# Reshaping a minibinder for a DUF4157 domain-containing protein

Let's begin with the surface our binder covers. On one side, loops and strands present hydrophobic side chains and exposed backbone; on the other, helices offer aromatic rings and small aliphatic groups. This surface belongs to a DUF4157 domain-containing protein from Sphingobacteriaceae, and our 75-residue minibinder lays its second and third helices across it.

Here is the target: MFKFKGEFEKTAIYETKLFGKGTGLTIPGIGIIVGEEIFSKNKDPWLIKHEYGHILQKAKYGHFKFYTQIAIKSLCSAAKQSIFNHHQHAFHPVEIAANQLAYEYFNQPKDWPVKRFPLSAV

And here is the starting binder: MKFKFVSKESEKLFKELEKKLAKKLDKEEFEDFELISKFVYEEARKNAKDKAAQIAYDSVMVAAAGLIYARALNR

The structures are modeled, so take every effect on binding as a prediction rather than a measurement. Each variant is built on, and compared with, the best design so far, which I call the incumbent. Residues belong to the binder unless I assign them to the target.

## Aspartate 32 to lysine, leucine 35 to methionine, alanine 53 to phenylalanine

This variant is predicted to bind far more loosely than the incumbent, our starting design. Originally, Asp32 on helix 2 hydrogen-bonds to the target's Thr16 and Phe2 backbone, while Leu35 and Ala53 touch target Phe2 and Phe64, respectively. The variant cannot be placed reliably, so I can only suspect that lysine disrupts those bonds.

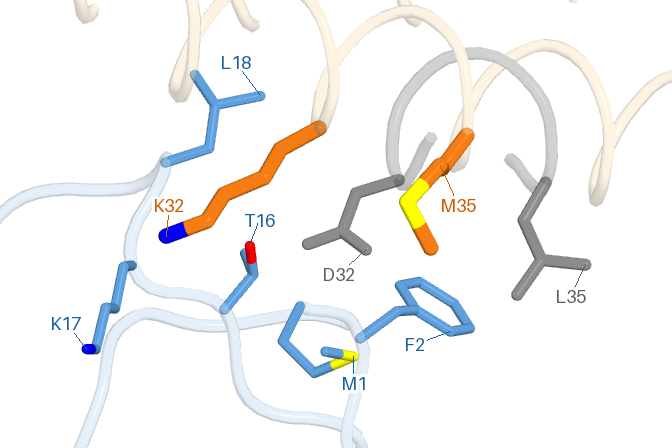
Aspartate 32 to lysine and leucine 35 to methionine near target Phe2 and Thr16, with old side chains gray, new ones orange and target residues blue. These views use one predicted model apiece and draw its polar contacts as dashes; some don't hold up in repeat predictions, and the text doesn't count them.

## Alanine 56 to serine

Placed in the incumbent, serine 56 leaves predicted binding where it was. Both side chains rest against target Thr68 from helix 3, and the hydroxyl finds no new partner. We keep alanine.

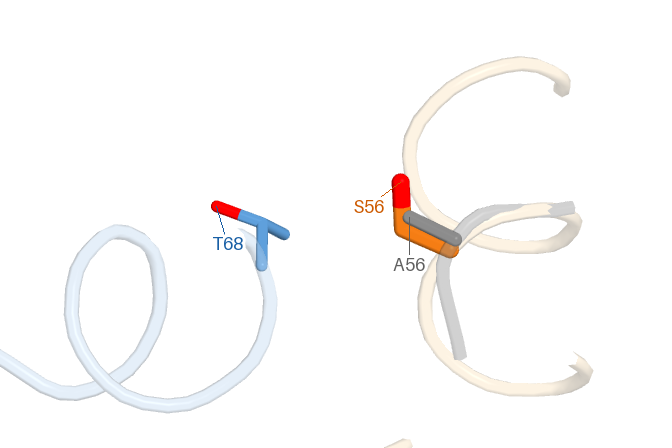
Alanine 56 to serine beside target Thr68.

## Leucine 35 to isoleucine, alanine 53 to glutamate

Assessed with this pair, the binder is predicted to outperform the incumbent. Position 35 still touches target Phe2, and position 53 target Phe64. Elsewhere, Lys46 gains contact with target His63, and Leu67 with target Leu75. Perhaps the helices settle more snugly, though I cannot credit either substitution alone. Both carry forward.

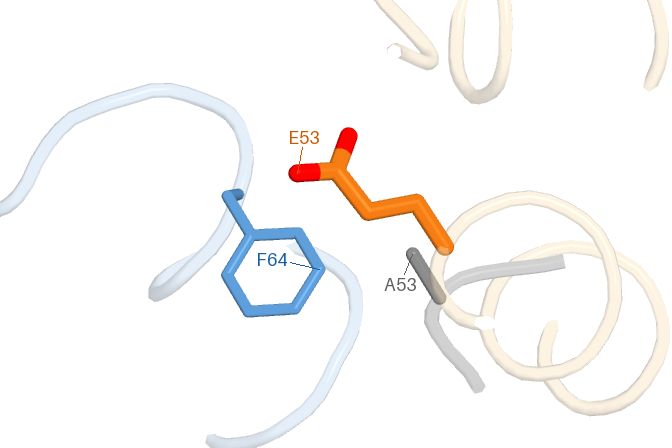
Alanine 53 to glutamate beside target Phe64.

## Leucine 25 to methionine, glutamate 29 to alanine, phenylalanine 39 to tyrosine

With these substitutions in place, modeled binding falls far below the incumbent's. Met25, in a loop, still meets target Leu18; Ala29 lets go of that residue but keeps target Lys17. Tyr39 retains target Phe2 and Ile30, although its hydroxyl may suit such oily neighbors poorly. Farther away, Arg71 loses its hydrogen bond to the target's Gly24 backbone.

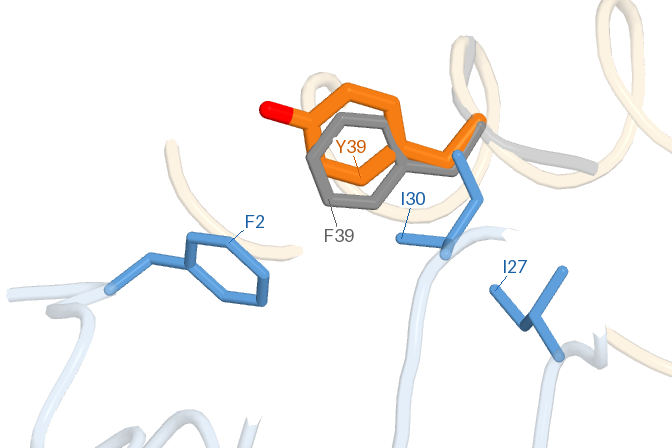
Phenylalanine 39 to tyrosine among target Phe2, Ile27 and Ile30.

## Glutamate 43 to aspartate

Within the binder, this substitution increases predicted affinity. On helix 2, Glu43 lies against target Ile27, Gly29 and Ile30, with a backbone hydrogen bond to target His63. Aspartate preserves all that and adds hydrogen bonds to the target's Gly29 backbone and Tyr67.

Notice that the charge is unchanged. Removing one methylene apparently puts the carboxylate where those partners can reach it, outweighing the contacts Ala56 and Tyr57 lose with target Thr68. Asp43 joins the incumbent.

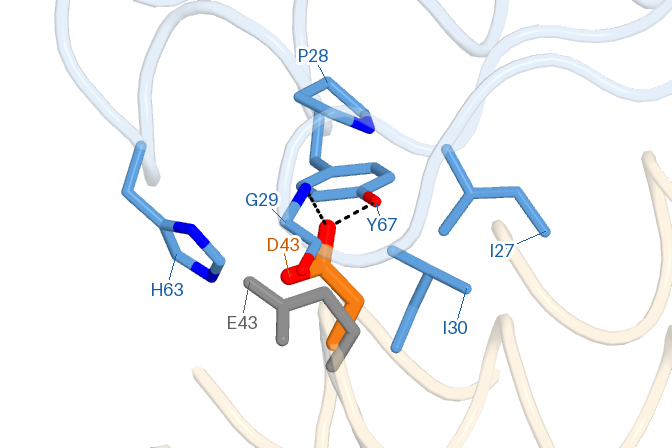
Glutamate 43 to aspartate near target Gly29, His63 and Tyr67.

## Aspartate 43 to valine, arginine 71 to leucine

Here the prediction is far looser binding than the incumbent's. Valine's side chain cannot hydrogen-bond, so the links to target Gly29 and Tyr67 disappear. On helix 3, Leu71 gains target Phe19 but gives up arginine's bond to the target's Gly24 backbone. Either loss could matter, and new hydrogen bonds to target Ser82 evidently do not compensate.

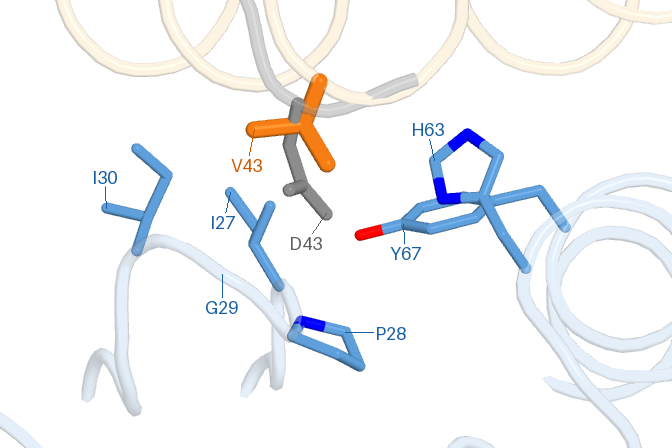
Aspartate 43 to valine near target Gly29, Ile30 and Tyr67.

## Phenylalanine 39 to methionine

Introducing methionine 39 leaves computed binding about the same. It covers target Phe2, Tyr14 and Ile30, as the incumbent's ring does, and also reaches target Ile27. This patch seems to accept a flexible hydrophobic chain as readily as an aromatic one. Phe39 stays.

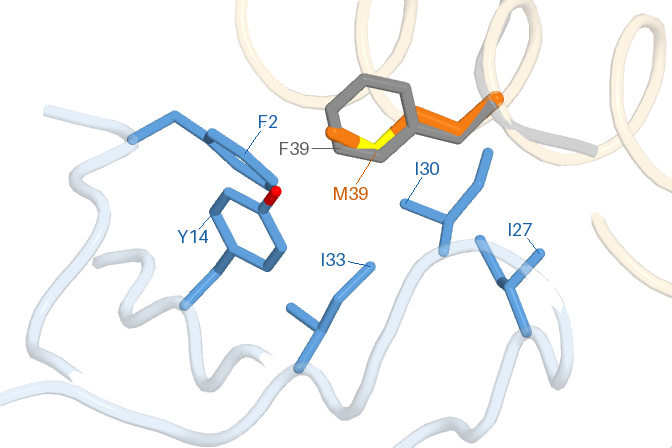
Phenylalanine 39 to methionine among target Phe2, Tyr14, Ile27 and Ile30.

## Glutamate 53 to phenylalanine, alanine 56 to valine, arginine 71 to histidine

Taken together, these give a binder expected to underperform the incumbent. Phe53 keeps target Phe64, and Val56 meets target Thr68 more fully than alanine does. The shorter His71 retains target Thr23 but loses the bond to target Gly24. Asp43 also loses its backbone bond to target His63, so the cost may be spread across the interface.

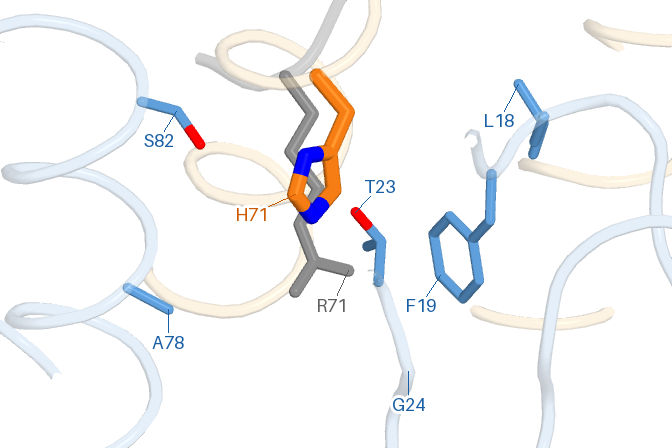
Arginine 71 to histidine near target Thr23 and Gly24.

## Glutamate 29 to aspartate, aspartate 43 to tyrosine

With both in place, the binder is predicted to trail the incumbent by a wide margin. Asp29 turns a simple contact with target Lys17 into a salt bridge. Tyr43, however, drops the hydrogen bonds to target Gly29 and Tyr67. My inference is that a bulky ring cannot reproduce the short carboxylate's geometry.

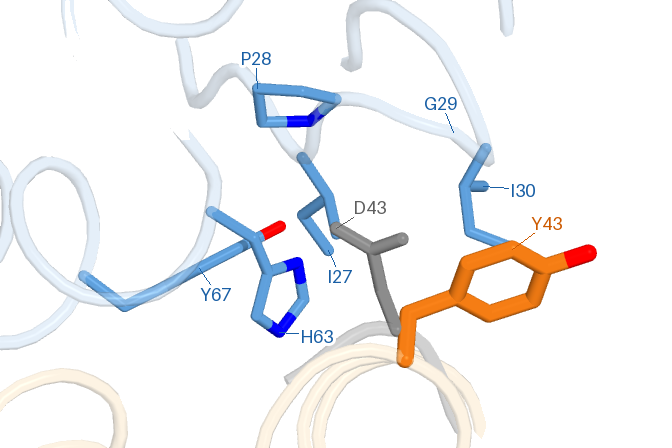
Aspartate 43 to tyrosine near target Gly29, Ile30 and Tyr67.

## Aspartate 26 to serine

This loop substitution does not appreciably alter predicted affinity. Asp26 forms a salt bridge with target Lys17, whereas serine makes no lasting contact. Salt bridges near water often contribute little, which may apply here. We retain aspartate.

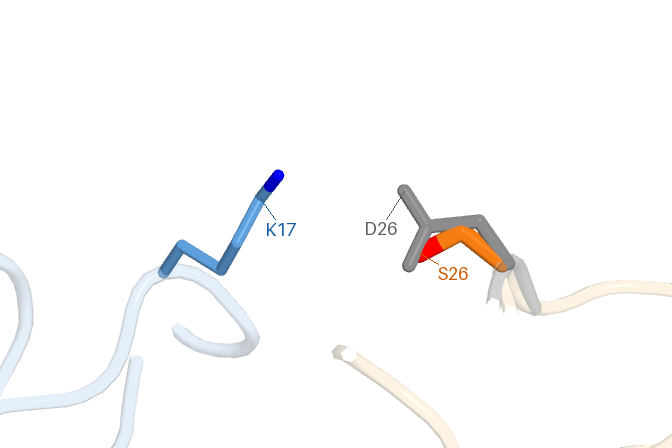
Aspartate 26 to serine beside target Lys17.

## Lysine 20 to leucine, alanine 44 to serine, arginine 45 to histidine

This variant is computed to bind more tightly than the incumbent. Ser44, like alanine, leans on target Tyr67 and makes a backbone hydrogen bond to target His63. Position 20 on helix 1 and position 45 on helix 2 have no persistent target partner before or after. The contacts do not explain the gain. All three carry forward.

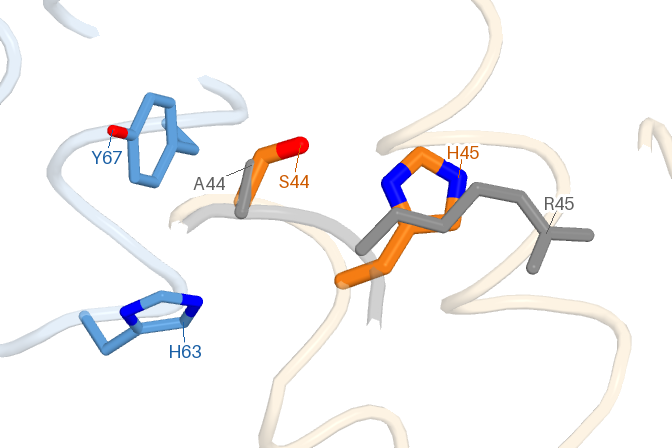
Alanine 44 to serine and arginine 45 to histidine, with target His63 and Tyr67.

## Valine 40 to leucine, aspartate 43 to valine, asparagine 47 to serine

Placed in the incumbent, this trio shifts predicted binding unfavorably. Leu40 keeps target Ile27, and Ser47, in a loop, makes fuller contact with target His63. Val43 touches only target Ile30, with all of aspartate's hydrogen bonds to the target gone. That is the likeliest cause, though it is not isolated.

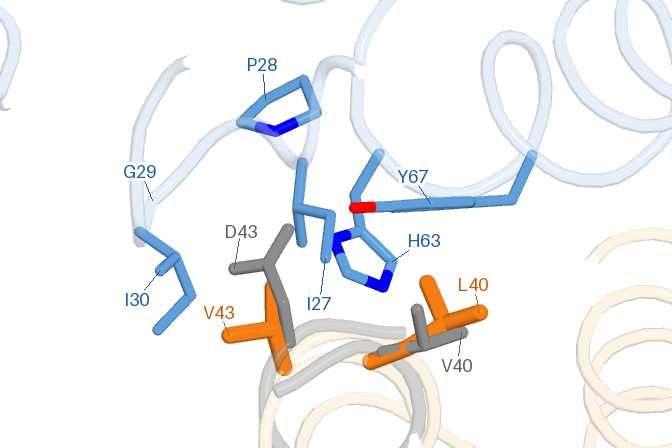
Aspartate 43 to valine and valine 40 to leucine near target Ile27, Ile30 and Tyr67.

## Glutamate 28 to asparagine

Assessed with asparagine 28, the binder is expected to perform like the incumbent. Glu28 hydrogen-bonds to the target's Met1 backbone and touches target Lys17; asparagine holds neither. These contacts look dispensable, but without a gain Glu28 stays.

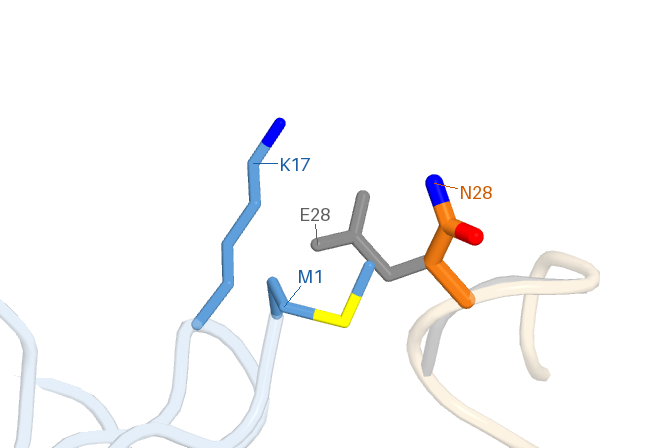
Glutamate 28 to asparagine near target Met1 and Lys17.

## Leucine 25 to valine

With valine 25 in place, modeled binding matches the incumbent's. The shorter side chain only grazes target Leu18, where leucine sits firmly. Glu29 picks up that contact and Ile68 gains target Phe19, possibly compensating. We keep leucine.

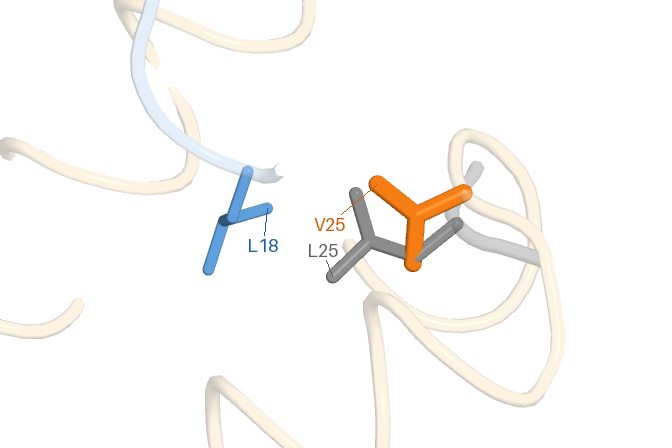
Leucine 25 to valine beside target Leu18.

## Alanine 64 to methionine, arginine 71 to tyrosine, arginine 75 to isoleucine

Together, these substitutions decrease predicted affinity. Positions 64 and 75 hardly reach the target before or after. Tyr71 lies against target Phe19, Thr23 and Ser82 but lacks arginine's bond to target Gly24. Added packing again seems a poor exchange for that bond.

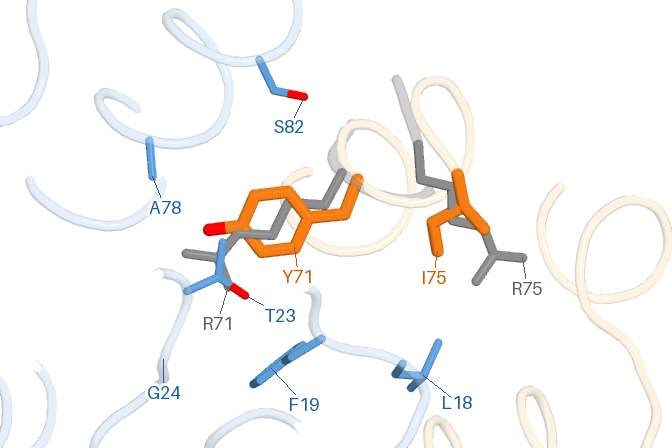
Arginine 71 to tyrosine and arginine 75 to isoleucine, with target Leu18, Phe19, Thr23 and Gly24.

## Aspartate 32 to phenylalanine, serine 44 to tryptophan

This pair is predicted to leave the binder far looser than the incumbent. Phe32 reaches the target's Phe2, Leu18, Phe19 and Ile33 but forfeits aspartate's hydrogen bonds. Trp44 adds target Ile27 while losing the backbone bond to target His63. The large rings may cover polar groups without satisfying them.

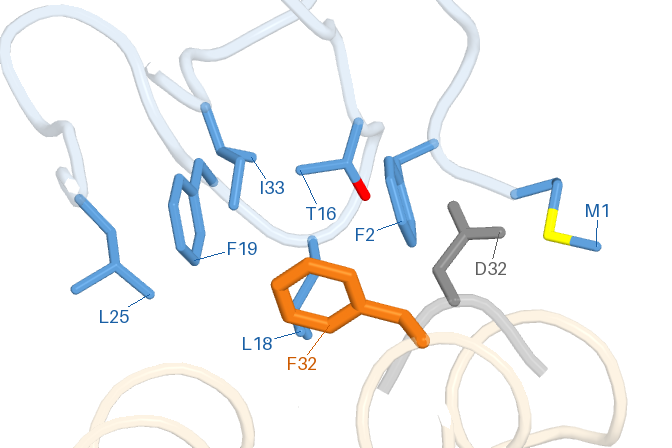
Aspartate 32 to phenylalanine among target Phe2, Thr16, Leu18 and Phe19.

## Lysine 38 to serine, phenylalanine 39 to leucine, serine 44 to threonine

Added to the incumbent, these leave predicted binding roughly unchanged. Position 38 has no stable target contact either way. Leu39 keeps target Phe2 and Ile30 but loses target Tyr14. Thr44 still touches target Tyr67 and loses its bond to target His63, perhaps offset by a new one from Asn47 to that histidine. None carries forward.

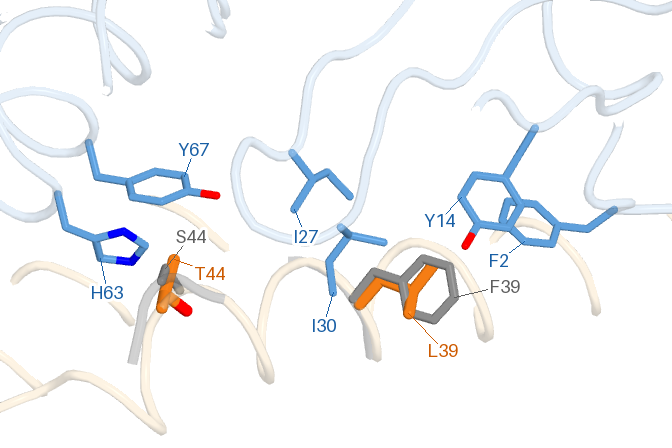
Phenylalanine 39 to leucine and serine 44 to threonine, with target Phe2, Ile30, His63 and Tyr67.

## The final design and what the target wants

Our best design is this: MKFKFVSKESEKLFKELEKLLAKKLDKEEFEDFEIISKFVYEDSHKNAKDKAEQIAYDSVMVAAAGLIYARALNR

It carries Leu20, Ile35, Asp43, Ser44, His45 and Glu53. Its interface is confidently modeled, and its predicted binding is far better than the starting design's.

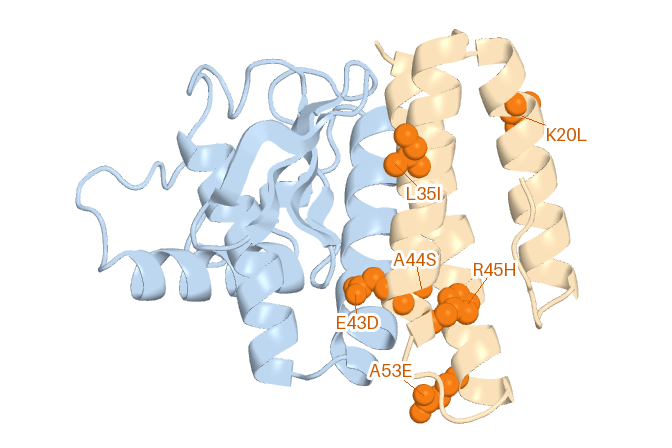
The final complex, with the target pale blue, the binder pale orange and side chains that differ from the start as orange spheres.

So what do the predictions favor? First, well-placed hydrogen bonds to the target's exposed backbone. The clearest case is a short carboxylate at 43, engaging target Gly29 along with the side chain of target Tyr67. They also favor Asp32 at target Phe2 and Thr16, and Arg71 at target Gly24, although those two are only ever replaced alongside other residues.

Second, they favor hydrophobic packing around those anchors. Ile35, Ile36 and Phe39 gather around target Phe2, with methionine or leucine also tolerated at 39. Val60, Ala63 and Leu67 cover the target's helices, though no variant tests them. Position 44 appears to suit a small side chain, while 25, 26, 28 and 56 each tolerate a modest change.

Finally, the predictions argue against trading polar anchors for hydrophobic contact. Every variant that replaces Asp32, Asp43 or Arg71 is predicted to bind more weakly, even when it gains contacts elsewhere.